Client: The target is the bacterial chemotaxis protein CheW: MAVRERLNPDLLDDEDDDDMEDSQEGKYLTFLLNNEEYGIEIRYVTEIIGLQNITEVPDMPSFIKGVINLRGKVIPVMDVRLRFGMEYRVYDDRTCIIVINVREQPVGLIVDRVSEVLDIPPGQIEPTPEIRKDRGNRFLQGMGKAGEEVKLLLDAEKLLFHWE

The starting minibinder is: MKLKKISIYRYKLDKPNTYRLYVYLTYENGIKRLRSIDYFKNEGTSKEKLFERLFEKYRDELEEFFGFDFEDFEDFYDFLRRR

Modelled complex:
């Protein structure tokens, strides 16, 4: 038997005004790669779906696995492990595609699994150490603290558009 | 796969009067999904119309979560208002 939860009652109000609670800056969708937690600003995210059939495309970098058909729209999918130069991982039931939209270009990101939506205020984001930057962590915007854990926060623009 | 929890967030986009409604779905096996719908707030945009678009886009997920099929949007909306 499914656990039933009610939708937010504020969404049922008949008044046409701004009494709904807005998402604020500093919201991140977190996800896992190789047991490390990463985050991406939720404003880039449009959808999280399960693994789809991927049509391979020739002459692409190895981290571009191909394309998927998402409701009639063909979008490229990137294996984020391979983008980072990590070892490949056989996909399983928890593997997700995070669909993001940057500069009006949708791209699917294959990750090990998604975790949660968290608030990480800008004041709790620290720059990455220079040594880590020298070692190729070029896609990070910083490191965010969430309680006792550190999340590696991605720069979505660098992730998609820095093709070294 | 059994839906365990549904969470809804509203996010104001950078464009004037443009919003995104996020629907975050958590399943009992720990799998999570996210759906979204963008809308432009103006005179005539109502919460009923927003829920109608949510229902049209995510009907299967909502029926799975509540454990029965709704005949149409009015049935779904009446169900929500009877809470």
């Amino acid at each position: 038997m499914a656990v039933r939860e009610r939708l937010n009652p504020d969404l049922l109000d008949d008044e046409d005004d701004d009494d709904m609670e807005d998402s604020q800056e500093g919201k991140y969708l977190t996800f896992l790669l190789n047991n490390e937690e990463y985050g991406i600003e939720i404003r880039y995210v449009t959808e999280i779906i399960g693994l789809q059939n991927i049509t391979e495309v020739p002459d692409m970098p190895s981290f571009i696995k191909g394309v998927i058909n998402l409701r009639g729209k063909v979008i490229p999918v990137m294996d984020v492990r391979l983008r980072f130069g990590m070892e490949y991982r056989v996909y399983d039931d928890r593997t997700c595609i995070i669909v993001i939209n940057v500069r009006e270009q949708p791209v699917g990101l294959i990750v090990d699994r998604v975790s949660e939506v968290l608030d990480i205020p800008p004041g709790q984001i620290e720059p990455t150490p220079e040594i880590r930057k020298d070692r190729g962590n070029r896609f990070l915007q910083g490191m965010g603290k969430a309680g006792e854990e550190v999340k590696l926060l991605l720069d979505a623009e660098k992730l998609l558009f820095h093709w070294e | 796969m059994k839906l365990k929890k549904i969470s809804i967030y509203r996010y104001k986009l950078d464009k004037p009067n443009t919003y995104r409604l996020y629907v975050y779905l958590t399943y009992e096996n720990g799998i999570k999904r996210l759906r979204s719908i963008d809308y432009f707030k103006n005179e005539g945009t109502s919460k009923e119309k927003l829920f109608e678009r949510l229902f049209e886009k995510y009907r299967d997920e909502l029926e799975e979560f509540f454990g029965f099929d709704f005949e149409d949007f009015e049935d779904f909306y009446d169900f929500l208002r009877r809470r």

Consultant: Every structure and every verdict on binding here comes from computation rather than measurement.

Client: What does I31Q+R35Y do to the binder?

Consultant: It is predicted to strengthen binding greatly, and becomes the best design so far. In strand 3, I31 only grazes target D93, whereas glutamine's amide hydrogen-bonds to its backbone. Y35 gives up arginine's packing on target E47 and backbone contact at I48, merely brushing target T46 and E47. The binder also shifts, bringing its Y58 against target R71, so the gain cannot be assigned to one contact.

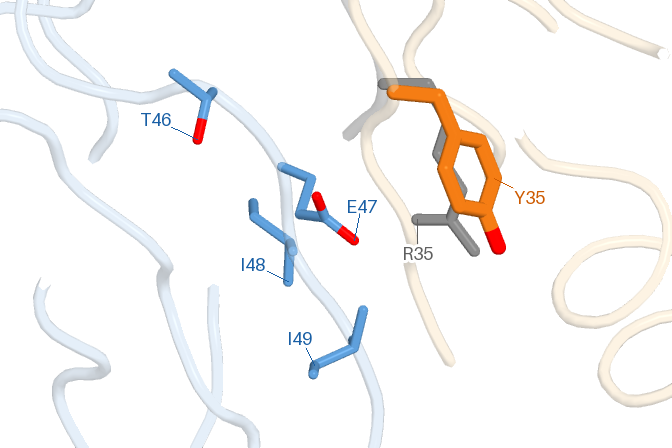
R35Y beside target T46, E47, I48 and I49, with the old side chain gray, the new one orange and target residues blue. These views use one predicted model apiece and draw its polar contacts as dashes; some don't hold up in repeat predictions, and the text doesn't count them.

Client: With those kept, how does R20L+Y58H fare?

Consultant: It is computed to be strongly unfavorable. Leucine cannot reproduce the hydrogen bond from R20, in strand 2, to the backbone of target R43. In helix 1, H58 bonds to target E47 but loses tyrosine's packing on target R71. The new bond apparently cannot cover these losses.

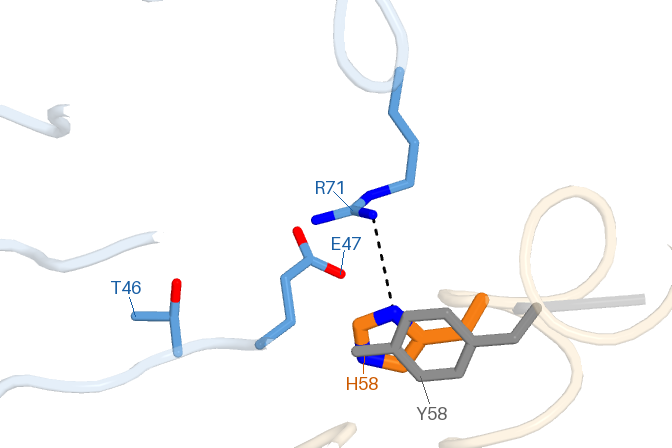
Y58H with target T46, E47 and R71.

Client: What about L13W+D75Q?

Consultant: This variant is computed to be favorable and is carried forward as the best design so far. Loop residue L13 hardly reaches target Q24, while tryptophan lies against target R43. A broad ring suits arginine's flat charged group, which may explain the gain. Position 75, in helix 2, makes no lasting contact, though neither replacement is tested alone.

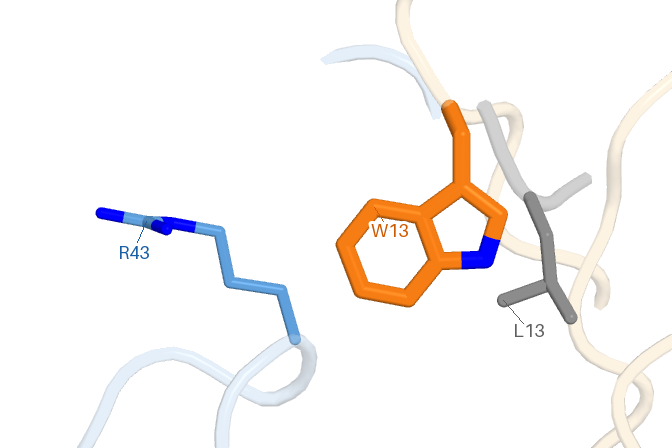
L13W with target R43.

Client: Starting from there, what does I6L+R10M do?

Consultant: It is predicted to weaken binding. In strand 1, L6 gains packing on target L7, but uncharged methionine cannot keep R10's salt bridge to target D22. The binder moves, and the lost charge pair plausibly outweighs the added hydrophobic contact.

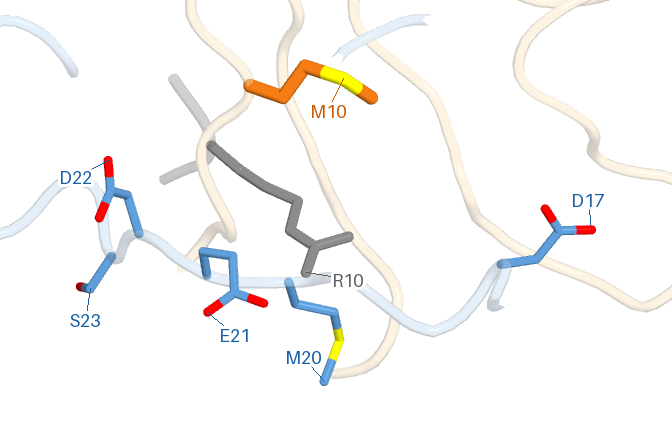
R10M near target M20, E21, D22 and S23.

Client: And I8H+Y22I?

Consultant: Binding is predicted to weaken sharply. H8, in strand 1, sits more closely against target L12 than isoleucine does. However, Y22 in strand 2 rests on target I42 and hydrogen-bonds to the target backbone at I42 and V45. I22 has no hydroxyl and keeps only a glancing contact, the likelier source of harm.

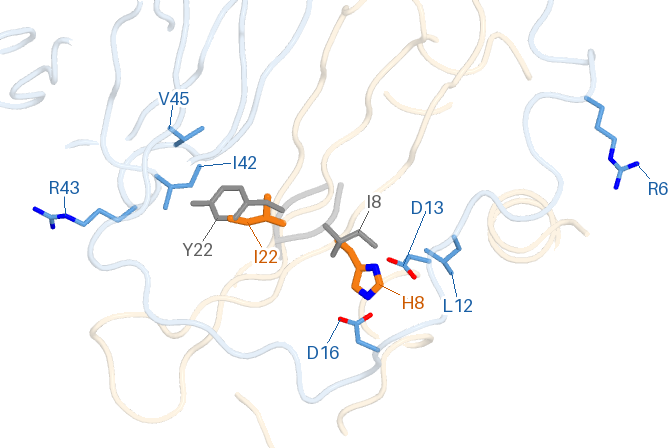
I8H+Y22I with target L12, I42, R43 and V45.

Client: How does K12N+L50V compare?

Consultant: It is computed to be unfavorable. Position 12, in strand 1, only skims the target around Q24 with either side chain, and position 50, in helix 1, has no stable contact. Binder L34 loses its packing on target V45, but the contacts offer no clear explanation.

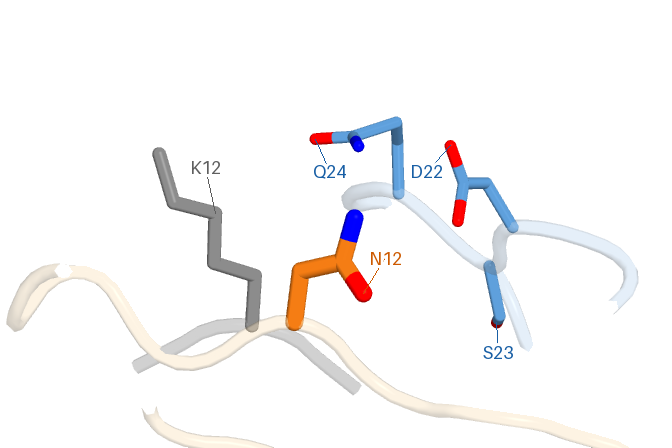
K12N beside target D22, S23 and Q24.

Client: What happens with Y22M+L80V?

Consultant: The pair is predicted to weaken binding considerably. Methionine preserves packing on target I42 but cannot make tyrosine's hydrogen bonds. V80, in helix 2, reaches target L7, while the shifted binder loses Y24's contacts with target S115 and E116. Hydrophobic bulk alone seems insufficient at position 22.

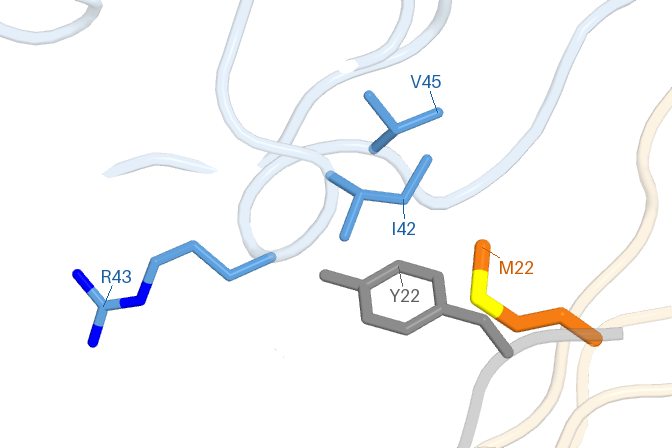
Y22M with target I42, R43 and V45.

Client: What is the prediction for R20E+L34F?

Consultant: It is computed to be highly unfavorable, with no reliable placement of the binder. R20 ordinarily donates hydrogen bonds to the target backbone at R43 and V45, which glutamate cannot do. L34, in strand 3, nestles against target V45 and I48 and pairs backbones with the latter. Phenylalanine may be too bulky there, but either replacement could be responsible.

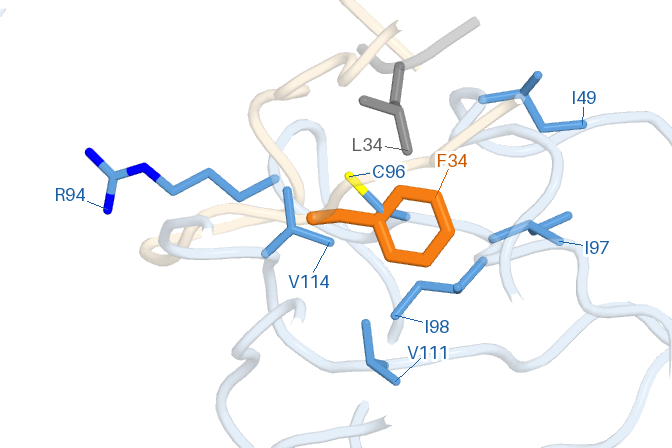
L34F, laid onto the earlier design's pose, near target I49, C96, I98 and V114.

Client: And Y22I+Y24L?

Consultant: This is predicted to weaken binding. I22 touches target I42 without tyrosine's hydrogen bonds. Further along strand 2, Y24 lies on target E116 and V117 and bonds to the backbone of target S115, whereas leucine holds no steady contact. Binder S36 also loses its backbone pairing with target T46 as the pose changes.

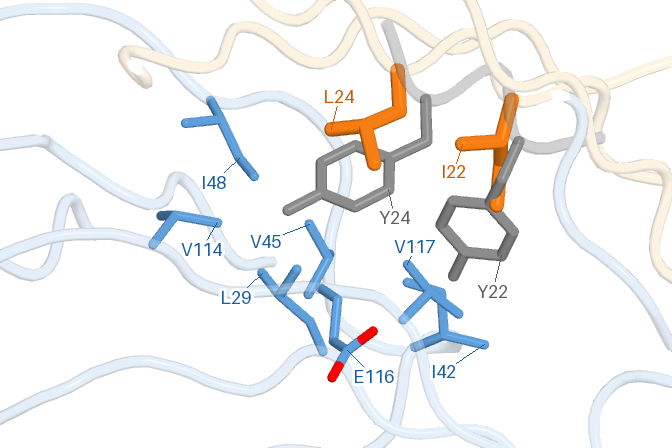
Y22I+Y24L with target I42, V45, E116 and V117.

Client: How about L34F+Y58A?

Consultant: Binding is predicted to weaken greatly, and the complex is too uncertain to read new contacts from. Alanine removes the ring that rests on target E47 and R71. Both variants containing F34 lack a dependable pose, which suggests crowding without isolating it.

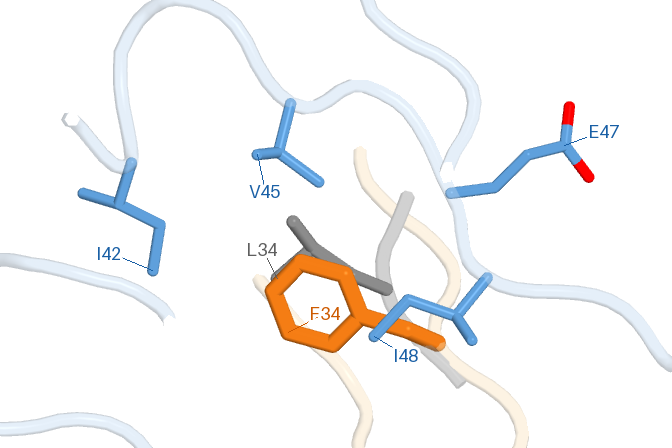
L34F among target I42, V45, E47 and I48.

Client: What does K32T+Y77V give?

Consultant: The combination is computed to be unfavorable. K32, in strand 3, stretches across target V114 and S115 and bonds to the latter's backbone. The shorter threonine retains only target V114, so reach probably matters. Position 77, in helix 2, has no persistent target contact either way.

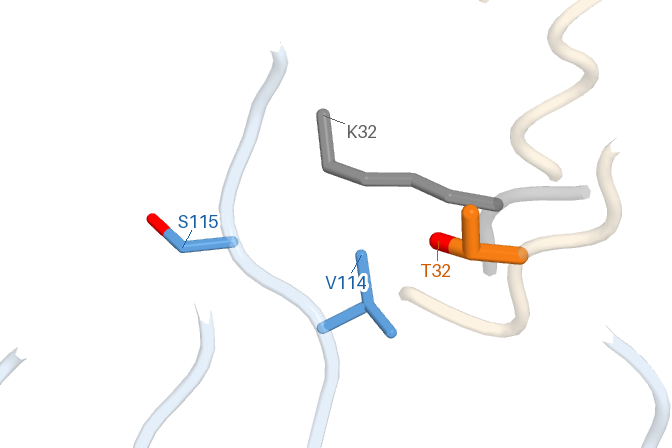
K32T beside target V114 and S115.

Client: And L34K+K47W?

Consultant: That is computed to be very unfavorable, and no trustworthy pose emerges. Lysine would put a charge where leucine meets the hydrophobic target residues V45 and I48, a likely penalty. Tryptophan also replaces a helix 1 lysine that leans on target L12, so the cause may be shared.

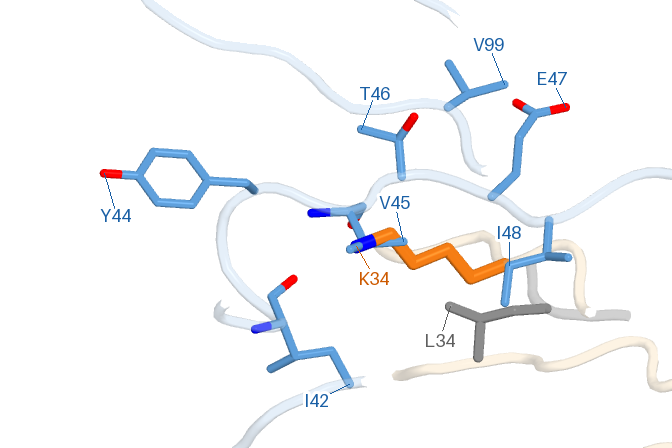
L34K, laid onto the earlier design's pose, near target I42, V45 and I48.

Client: Where does Y35I+E48D land?

Consultant: It is predicted to weaken binding markedly. I35 packs against target E47, which tyrosine only brushes, and binder position 48, in helix 1, makes no steady contact. Yet the binder shifts, separating its Y11, Y24 and L34 from target R43, E116 and V45, respectively. The cost may lie in that rearrangement.

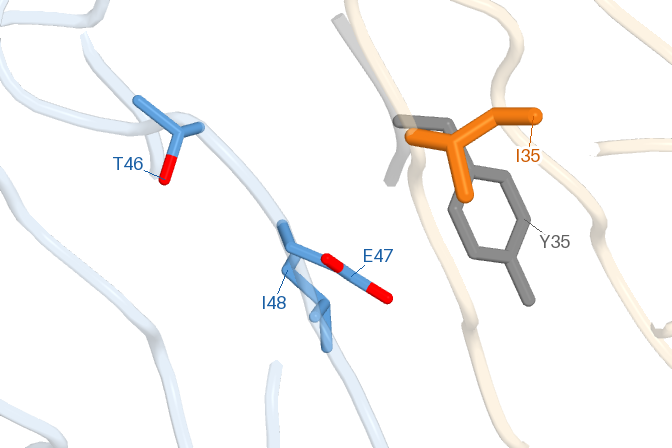
Y35I with target T46, E47 and I48.

Client: What about K5Y+Y24E?

Consultant: This variant is computed to be unfavorable. In strand 1, Y5 loses lysine's contact with target R6. E24 just grazes target V117, giving up the ring's packing and the bond to target S115. A negative charge may also sit poorly near target E116.

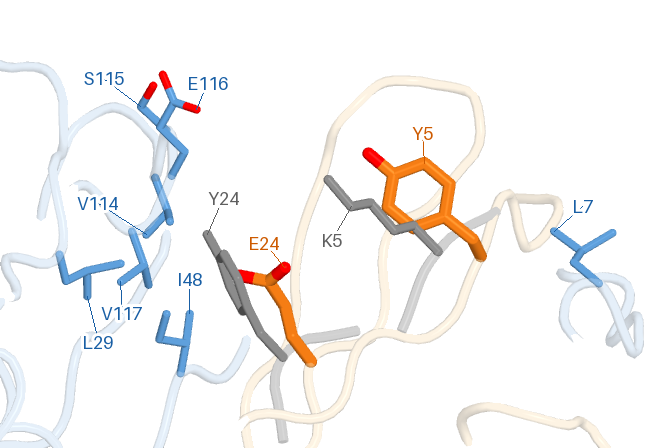
K5Y+Y24E with target L7, S115, E116 and V117.

Client: How does Y24F+L34M do?

Consultant: Predicted binding is essentially unchanged, so the best design so far stands. F24 loses the hydrogen bond but covers target V114, E116 and V117. M34 keeps both packing and backbone pairing with target I48, though it loses target V45. This suggests that the ring matters more than the hydroxyl at 24, and that 34 tolerates a flexible hydrophobic chain.

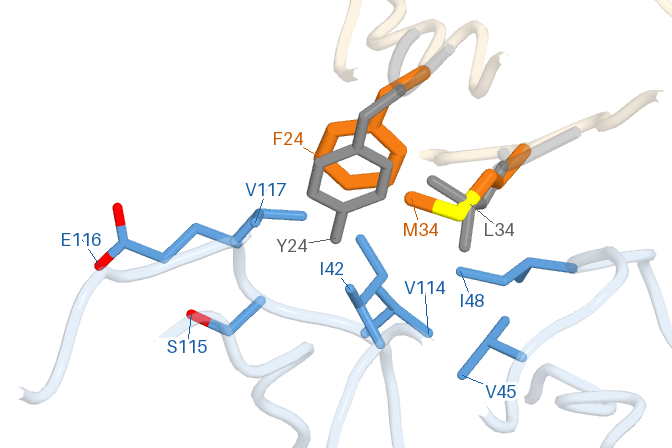
Y24F+L34M with target V45, I48, V114, E116 and V117.

Client: And R33Q+Y58K?

Consultant: It is predicted to weaken binding substantially. In strand 3, glutamine loses R33's packing on target I49. K58 abandons tyrosine's contacts with target E47 and R71, perhaps repelled by that arginine. The shifted binder gains salt bridges to target D10, D16 and D17, which evidently do not compensate.

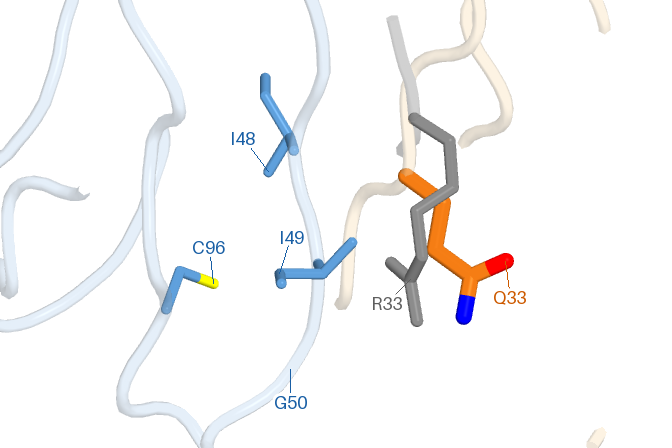
R33Q near target I48, I49, G50 and C96.

Client: Which design is best overall?

Consultant: The one carrying I31Q+R35Y+L13W+D75Q, predicted to bind far more strongly than the start, with a confidently modelled interface: MKLKKISIYRYKWDKPNTYRLYVYLTYENGQKRLYSIDYFKNEGTSKEKLFERLFEKYRDELEEFFGFDFEDFEQFYDFLRRR

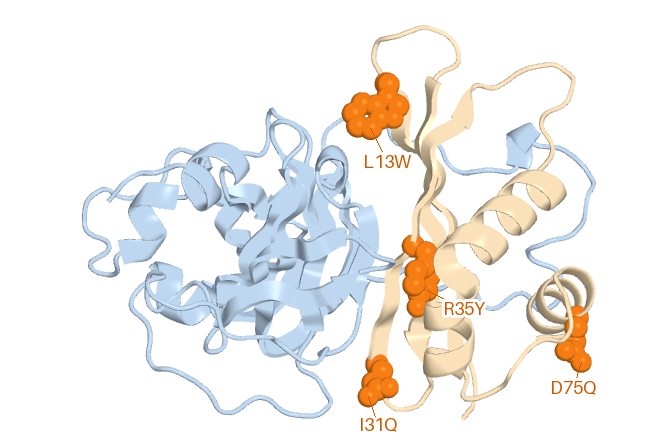
The final complex, with CheW pale blue, the binder pale orange and side chains that differ from the start as orange spheres.

Client: So what does CheW want from a binder?

Consultant: The predictions favor a strand that pairs with target T46 and I48 through binder S36 and L34, with leucine or possibly methionine at 34. Around it, they favor side chains that hydrogen-bond to CheW's backbone: R20, Y22, Q31 and K32. Aromatic rings appear suited to 24, against target E116 and V117, to 13, against target R43, and to 58, against target E47 and R71. Binder R10 supplies a positive charge for target D22, and R33 and Y35 seem worth keeping.

They disfavor a ring or charge at 34, nonaromatic residues at 22, 24 or 58, and trading central contacts for outlying ones. Because replacements come in pairs, each single-position preference remains an inference.